# Substitutions in a minibinder against a Rubinisphaera STAS domain protein

An arginine on a loop between helices marked the binding site on this target, a STAS domain-containing protein from Rubinisphaera. Beside it lay a largely nonpolar helical surface, bordered by further arginines. All structures and all changes in binding described here were estimated by computation, and none was measured.

Target: MSEYTKNFQPFYFSLEPNGKIAVVRFKHPRLSEEDNIEQLGFELMHIVDQLGYNQIILSMKGVEWVTSSILGKLIHLHRHLQRINGELALCELAPGVVDVMETSRLHTYFCILPGVEESIAQFETEK

Starting minibinder: NPRLDRMFERLIKEFLELAGDDEELRRLGRNIKRHFEKLSDEQKRQVLEALEVMIDIVREEKRER

Folding the sequences together gives this model.
């Protein structure tokens, strides 16, 4: 772990390195417009741009609500990772979050898996 | 609600044009289009918001080139 990663203290999540994979665990039950969502976007992009991860797992355990603006930050991260041949997985989605994803058809766009272990296994599969 | 349907026709056309050759986005657009009519008015508003966000993201990506 570099000195740089020890100084990253995100507000919206905790970062748990697992080898080359960044496991992100959100801290708040509502990811909504009431918070500074631009800071969330910045924190997510920091993982890629400054810390150099290209395999990211977002554990949404405990997150009960997301807005379209938050979904936009996830889409932005996904597309950014695609450009550098990286990977994004979402996991442990609460039923309300699943409903939002299904309504917008984003469940067919994102890689959604049951948990962190399944997501790690998915990233370790070779083509 | 005919207003929501008209907004959708405009936004989905723009989204699919922006998607171009991006097969992942094209598949997403087709899935949204196929599913939209069955949604409640509140769900339709949610989809329209998501489309606006996606359009903004893809448009900004093209401007960075």
């Amino acid at each position: 772990m570099s000195e740089y990663t020890k100084n990253f203290q995100p507000f919206y999540f905790s970062l748990e390195p697992n080898g080359k994979i960044a496991v992100v665990r959100f801290k708040h039950p509502r990811l909504s417009e009431e918070d500074n969502i631009e800071q969330l976007g910045f924190e997510l992009m920091h993982i890629v741009d400054q810390l150099g991860y290209n395999q990211i797992i977002l554990s949404m355990k405990g997150v009960e609500w997301v807005t379209s603006s938050i979904l936009g930050k996830l889409i932005h991260l996904h597309r950014h990772l695609q450009r550098i041949n990286g990977e994004l997985a979402l996991c442990e989605l609460a039923p309300g979050v699943v409903d939002v994803m299904e309504t917008s058809r984003l469940h067919t766009y994102f890689c959604i898996l049951p948990g962190v272990e399944e997501s790690i296994a998915q990233f370790e599969t070779e083509k | 609600n005919p207003r929501l349907d008209r907004m959708f026709e405009r936004l989905i056309k723009e989204f699919l044009e922006l998607a171009g050759d991006d097969e992942e986005l094209r598949r997403l657009g087709r899935n949204i289009k196929r599913h939209f009519e069955k949604l409640s008015d509140e769900q339709k508003r949610q989809v329209l918001e998501a489309l606006e966000v996606m359009i903004d993201i893809v448009r900004e990506e093209k401007r960075e080139r």

The binder's second helix lay along the target's Arg105, Leu106 and Tyr109, while its third ran from Val100 and Thr103 past Ser68 and Ile75 to Arg79. Each design was made from, and compared with, the best one so far, called the parent. Substitutions always refer to the binder, and residues numbered above 65 always belong to the target.

## p.Asp22Phe and p.Ile32Ala

Computed binding went down sharply with p.Asp22Phe and p.Ile32Ala. In the parent, the binder's loop residue Asp22 formed a salt bridge with the target's Arg79, and Ile32 in the second helix rested against Arg105. The design could not be placed reliably, so its contacts were unknown. Removing a charge partner and shrinking a nonpolar side chain could each have hurt.

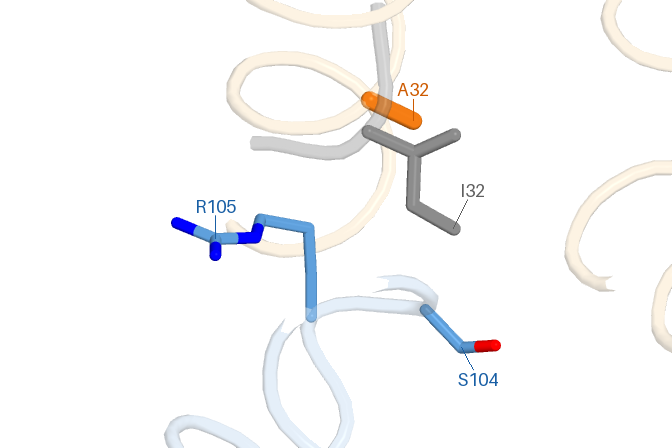
The p.Ile32Ala site near target Ser104 and Arg105, with the variant overlaid on the parent's pose; close-ups show old side chains in gray, new ones in orange and target residues in blue. Throughout, dashed lines are the polar contacts of just the one model drawn; the text follows the consensus of the predictions, so the two can differ.

## p.Leu25Met and p.Ile32Val

Combining p.Leu25Met with p.Ile32Val gave a predicted loss. The binder's Leu25, early in the second helix, had spanned the target's Arg79 and Tyr109, whereas methionine reached only Arg79. Val32 still met Arg105, though with one carbon fewer. Thinner nonpolar coverage was a plausible cause, but the two effects could not be separated.

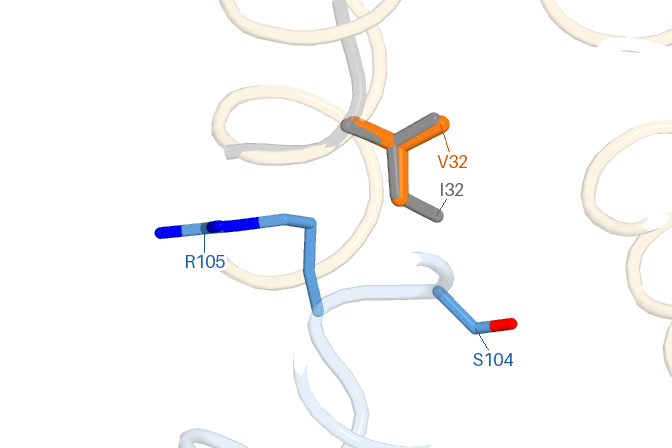
The p.Ile32Val substitution beside target Ser104 and Arg105.

## p.His35Asp and p.Gln43Thr

The design carrying p.His35Asp and p.Gln43Thr ranked worse. The binder's His35 had lain against the target's Arg105 and hydrogen-bonded to it, and Gln43 in the third helix had touched Thr103. The binder now adopted a different pose, in which Asp35 only grazed Ser68, while Thr43 hydrogen-bonded to the target's Glu38 and Lys73 and touched Ser69. These new bonds apparently did not make up for leaving the original arrangement.

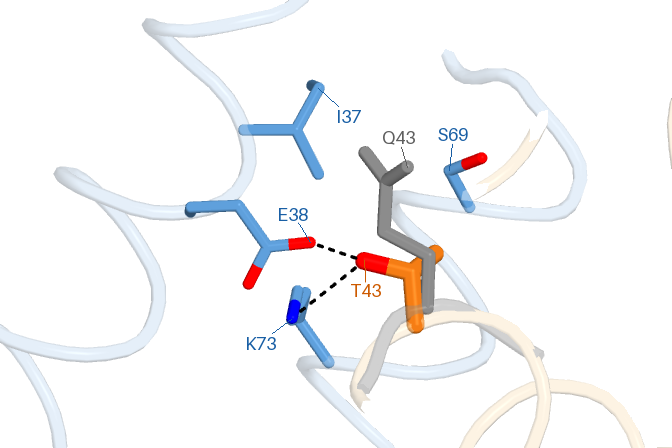
The p.Gln43Thr site among target Ile37, Glu38, Ser69 and Lys73, with the parent binder overlaid on the new pose.

## p.Glu24Pro

Predicted affinity rose with p.Glu24Pro alone. Proline gave up the glutamate's hydrogen bond to the target's Gln82 but stayed against Tyr109, and the binder's Ile57 gained a contact with His76. Proline is often well accommodated in the first turn of a helix, and its ring pairs well with aromatic side chains, so either property may have helped. This design became the parent.

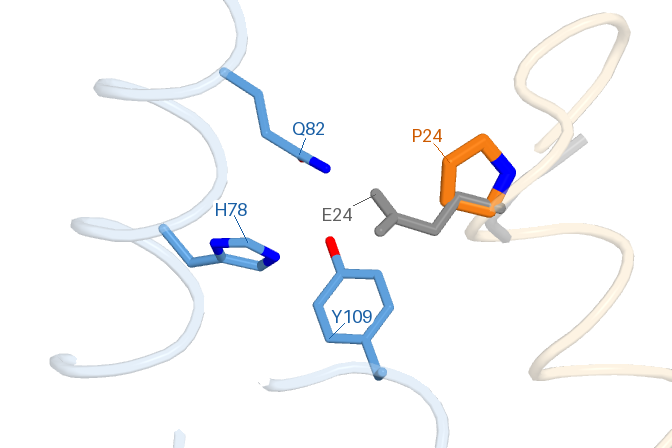
The p.Glu24Pro substitution near target His78, Gln82 and Tyr109.

## p.Asn31Tyr and p.Val58Glu

A large predicted loss followed p.Asn31Tyr and p.Val58Glu. The binder's Asn31 had touched the target's Arg105 and hydrogen-bonded to Thr108, while Val58 in the third helix had only brushed Arg79. No dependable model of the complex emerged. A bulky ring at 31 or a charge at the formerly nonpolar 58 might have been responsible.

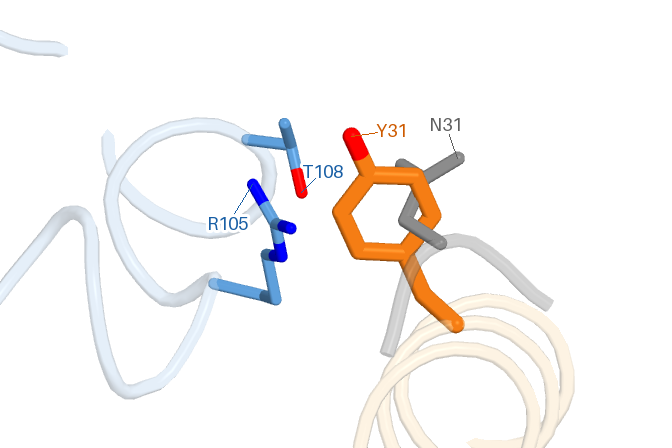
The p.Asn31Tyr substitution with target Arg105 and Thr108.

## p.Val53Leu

On its own, p.Val53Leu was expected to reduce affinity. In this parent, Val53 in the third helix made only slight contact with the target's Ser68 and Gly72. Leucine settled against Gly72 and the binder's Met54 gained Tyr109, but Ile57 lost His76. The longer side chain may have nudged the helix away from a better fit.

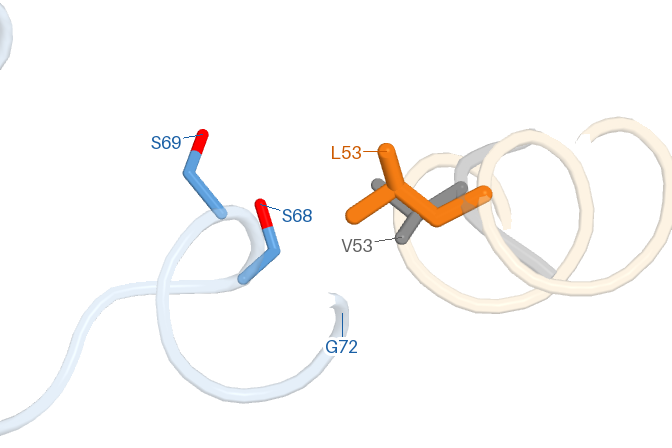
The p.Val53Leu substitution facing target Ser68, Ser69 and Gly72.

## p.Glu49Thr and p.Ile57Ser

Computed binding went down with p.Glu49Thr and p.Ile57Ser. Binder position 49 was only marginally in touch with the target's Ser68, before and after. Ile57 had covered Gly72, Ile75 and His76, whereas serine kept only Gly72, hydrogen-bonding to its backbone. The binder's Met54, Val58 and Glu61 picked up contacts with Leu106, Arg79 and His76, respectively. The lost nonpolar cover at 57 seemed the likelier cause, although it was not tested alone.

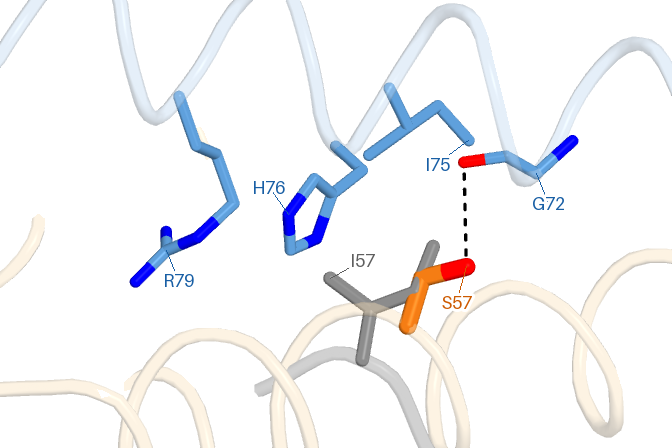
The p.Ile57Ser substitution opposite target Gly72, Ile75, His76 and Arg79.

## p.Pro24Tyr and p.Leu25Phe

With p.Pro24Tyr and p.Leu25Phe, the design ranked far worse. Tyr24 met the target's Tyr109 as proline had, and Phe25 added Ile75 to leucine's partners, Arg79 and Tyr109. The contacts did not explain the drop. Losing proline at the start of the helix, or crowding two rings together, were possible reasons.

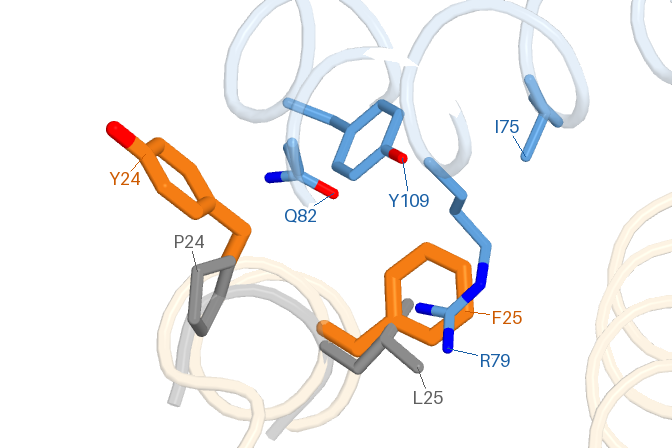
The p.Pro24Tyr and p.Leu25Phe substitutions near target Ile75, Arg79, Gln82 and Tyr109.

## p.Gln46Phe and p.Arg65Gln

The pair p.Gln46Phe and p.Arg65Gln produced a predicted gain. In the parent, Gln46 in the third helix lay against the target's Thr103, whereas phenylalanine reached Thr67, Ser68, Leu71 and Val100. The binder's terminal residue 65 had no lasting target contact in either form. Burial of the ring against leucine and valine was the more likely source of the gain, though an effect of the lost charge could not be excluded. Both substitutions were carried forward.

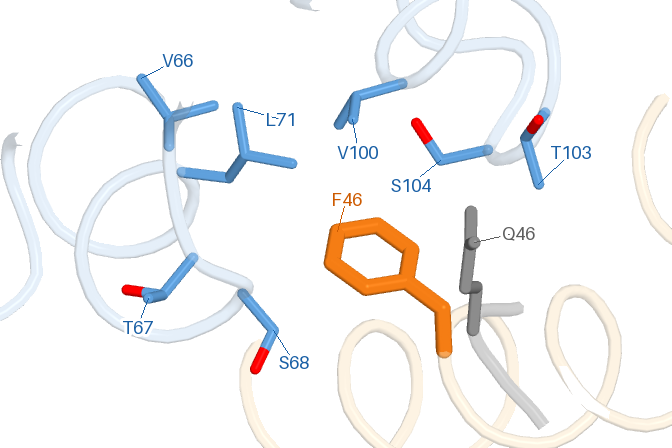
The p.Gln46Phe substitution among target Thr67, Ser68, Leu71, Val100 and Thr103.

## p.Asp22Asn and p.Glu49Gly

Predicted affinity fell with p.Asp22Asn and p.Glu49Gly. Asparagine, similar in shape to aspartate but uncharged, lost the salt bridge and scarcely reached the target's Arg79. Glycine removed the hydrogen bond that Glu49 made to Ser68 in this parent, and may also have weakened the third helix. A new contact between the binder's Val53 and Gly72 evidently did not compensate.

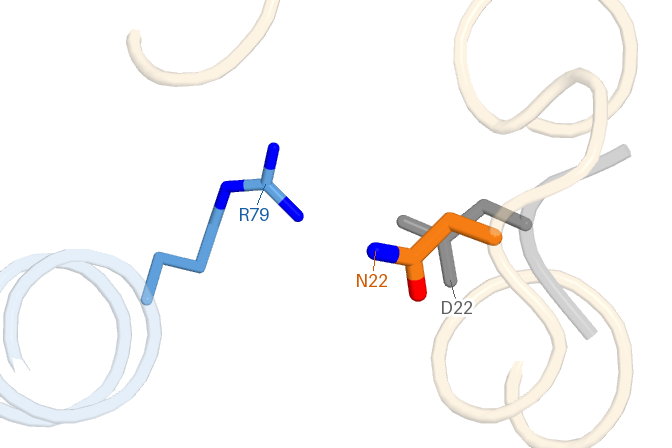
The p.Asp22Asn substitution beside target Arg79.

## p.His35Asn and p.Ala50Val

Together, p.His35Asn and p.Ala50Val were expected to enhance affinity. Asn35 stayed against the target's Arg105 without histidine's hydrogen bond. In the third helix, Ala50 had hardly reached Ser68, while valine fitted against both Ser68 and Ser104. Filling that small gap may have driven the gain, but neither substitution was isolated. Both entered the parent.

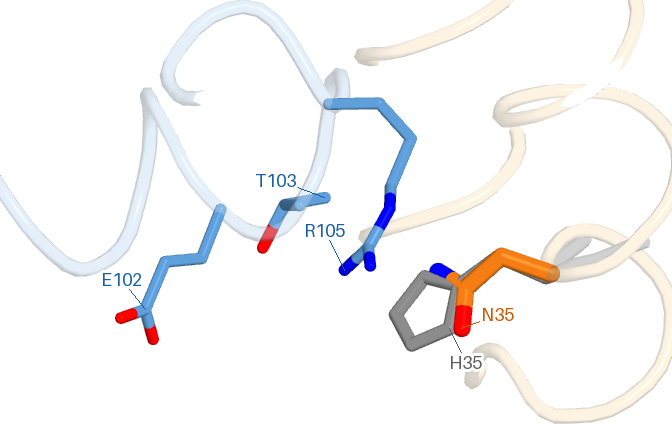
The p.His35Asn substitution near target Glu102, Thr103 and Arg105.

## p.Asn31Glu and p.Phe46Tyr

Computed binding was essentially unchanged by p.Asn31Glu and p.Phe46Tyr. Glu31 exchanged asparagine's hydrogen bond to the target's Thr108 for a salt bridge with Arg105, while remaining against both residues. Tyr46 met Ser68, Leu71 and Val100, just as phenylalanine had. Both positions appeared to tolerate these alternatives, unless opposing effects cancelled. The parent was retained.

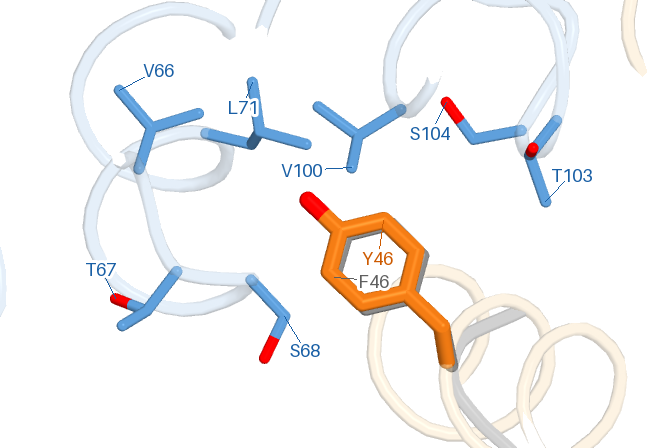
The p.Phe46Tyr substitution among target Ser68, Leu71, Val100 and neighbouring residues.

## p.Leu25Phe and p.Glu49Asp

The design with p.Leu25Phe and p.Glu49Asp ranked about level with the parent and was not adopted. Phe25 again added the target's Ile75 to Arg79 and Tyr109, while the shorter Asp49 lost the hydrogen bond to Ser68. Phenylalanine at 25 could therefore be accommodated. This suggested that its earlier large predicted loss owed more to p.Pro24Tyr or to that combination, although the parents differed.

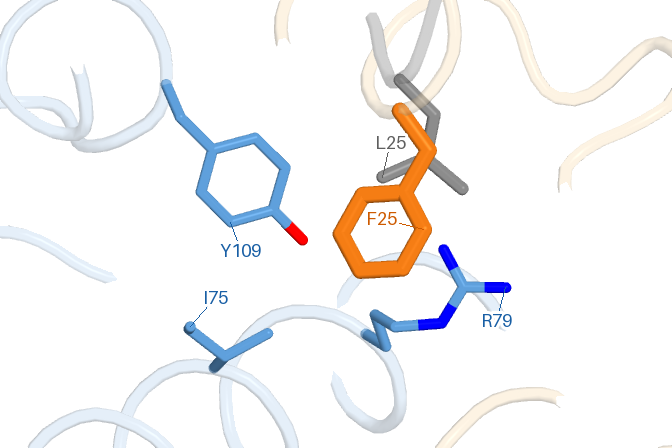
The p.Leu25Phe substitution with target Ile75, Arg79 and Tyr109.

## p.Leu28Phe and p.Leu39Tyr

A predicted loss came with p.Leu28Phe and p.Leu39Tyr. Phe28, in the second helix, kept leucine's partners on the target: Arg105, Leu106 and Tyr109. In the following loop, Tyr39 replaced a nonpolar contact with Thr103 by a hydrogen bond to its backbone. The binder's Val50 gained Leu106 and Met54 gained Tyr109, but Asn35 came away from Arg105. The larger rings may have disturbed the fit around that arginine.

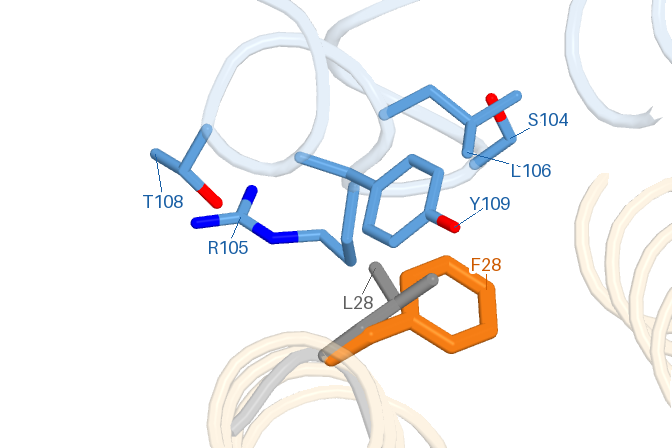
The p.Leu28Phe substitution near target Arg105, Leu106, Thr108 and Tyr109.

## p.Leu25Gln and p.Ile32Gln

Predicted affinity fell steeply with p.Leu25Gln and p.Ile32Gln. The pose shifted, and Gln25 left the target's Arg79 and Tyr109 to hydrogen-bond with Arg105. Gln32 bonded to Arg105, which isoleucine had simply lain against, and to the backbone of Glu102 and Thr103.

The binder's Phe8 and Phe36 now touched Thr103, and Phe15 touched Arg105. However, Asp22 lost its salt bridge, Pro24 lost Tyr109 and Leu28 lost Leu106. Hydrogen bonds seemed a poor replacement for nonpolar anchors, perhaps because polar groups must shed water to form them.

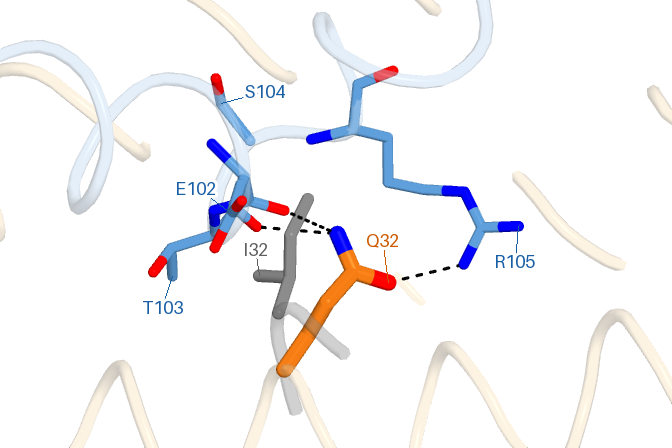
The p.Ile32Gln site beside target Glu102, Thr103, Ser104 and Arg105, with the parent binder overlaid on the new pose.

## p.Leu28Pro

The single substitution p.Leu28Pro sent computed binding far down. Proline kept the target's Arg105 and Tyr109 but lost Leu106, even as the binder's Ile32 gained Ser104 and Asn35 formed a hydrogen bond to Arg105. Unlike position 24, position 28 lay well inside the helix, where proline cannot supply the backbone hydrogen bond. Helix distortion and the lost leucine contact probably both contributed.

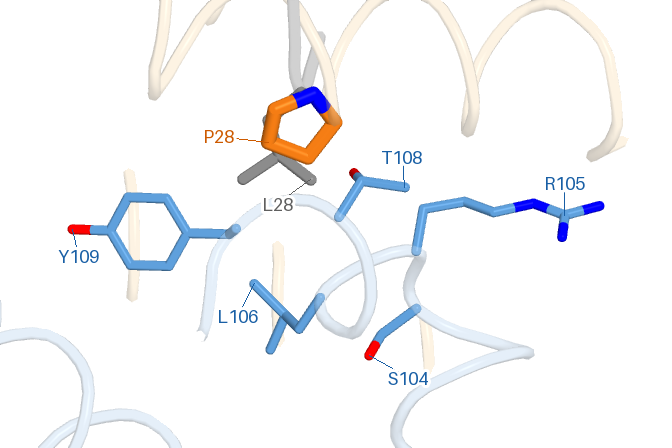
The p.Leu28Pro substitution facing target Arg105, Leu106 and Tyr109.

## p.Leu25Tyr and p.Leu28Asp

Introducing p.Leu25Tyr and p.Leu28Asp was expected to reduce affinity greatly. The two binder leucines had together covered the target's Arg79, Arg105, Leu106 and Tyr109, and without them the predicted placement was too uncertain to interpret. Aspartate at 28 was a reasonable suspect, since in the parent's pose its charge would have faced Leu106 and Tyr109.

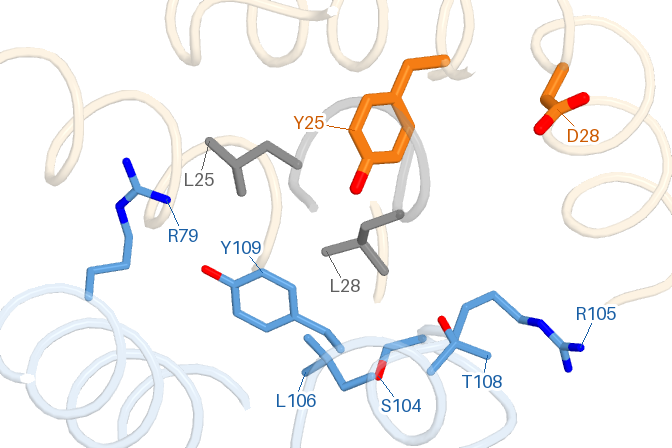
The p.Leu25Tyr and p.Leu28Asp sites near target Arg79, Arg105, Leu106 and Tyr109, with the variant overlaid on the parent's pose.

## p.Leu39Tyr and p.Glu61Ile

The combination of p.Leu39Tyr and p.Glu61Ile brought a large predicted loss. Tyr39 stayed against the target's Thr103 and added a hydrogen bond to its backbone. Near the end of the third helix, Ile61 touched His76 and Arg79 but could not keep glutamate's salt bridge with Arg79. The missing charge may have been costly, though Tyr39 had also appeared in an earlier design that ranked worse.

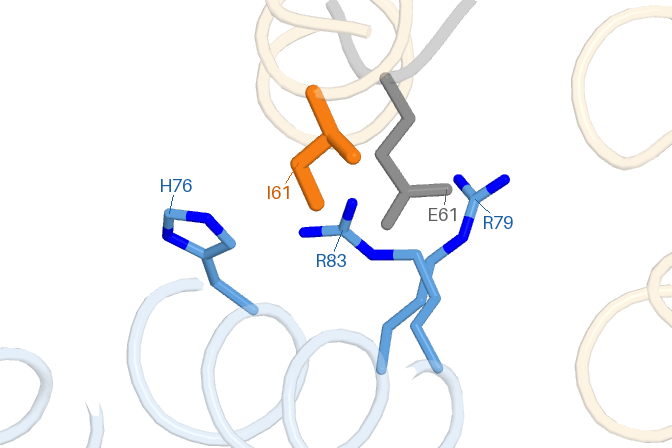
The p.Glu61Ile substitution near target His76, Arg79 and Arg83.

## p.Leu25Tyr and p.Glu61Met

With p.Leu25Tyr and p.Glu61Met, the design ranked worse. Tyr25 added the target's Ile75 to leucine's contacts with Arg79 and Tyr109. Met61 spread across His76, Arg79, His80 and Arg83, but the salt bridge was again gone. Both replacements of Glu61 were consistent with this basic patch preferring an acid to broader nonpolar contact, although neither was made alone.

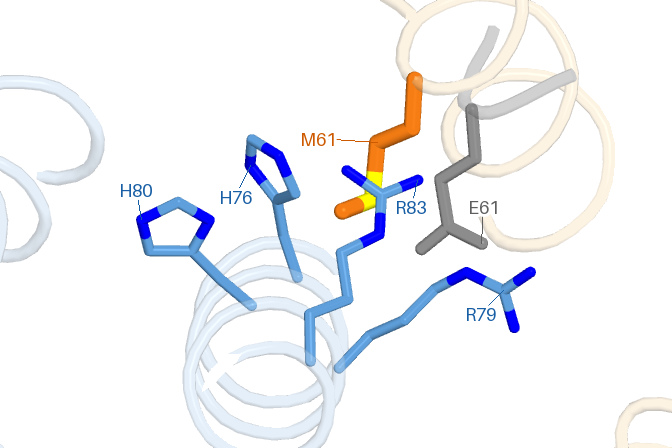
The p.Glu61Met substitution among target His76, Arg79, His80 and Arg83.

## The final design and the target's preferences

The best design carried p.Glu24Pro, p.His35Asn, p.Gln46Phe, p.Ala50Val and p.Arg65Gln. It ranked far better than the starting binder, and its interface was predicted with confidence.

Final minibinder: NPRLDRMFERLIKEFLELAGDDEPLRRLGRNIKRNFEKLSDEQKRFVLEVLEVMIDIVREEKREQ

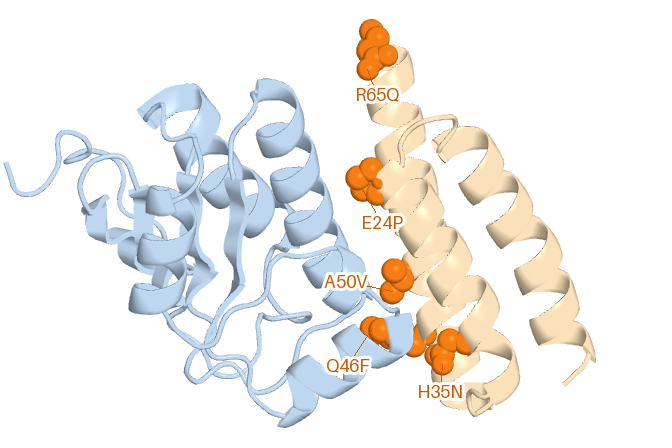
The whole final complex, with the target in pale blue, the binder in pale orange and side chains that differ from the start as orange spheres.

On the binder's second helix, the predictions favored proline at 24 against the target's Tyr109, leucine or phenylalanine at 25, leucine at 28 against Leu106, and isoleucine at 32 along Arg105. Polar residues suited the other positions beside Arg105, with asparagine or glutamate at 31 and asparagine at 35.

On the third helix, they favored an aromatic ring at 46 against the target's Leu71 and Val100, valine at 50 and 53, and isoleucine at 57 over Gly72 and Ile75. Acids at binder positions 22 and 61 supplied partners for Arg79.

The predictions argued against proline at 28 and leucine at 53, each tested alone. Paired substitutions also argued, less directly, against tyrosine at 39, removal of either acid near Arg79, and strongly polar residues in place of the nonpolar anchors at 25, 28, 32 and 57. Added contacts alone were a poor guide to predicted affinity, as designs that gained them while giving up an anchor or a salt bridge ranked worse.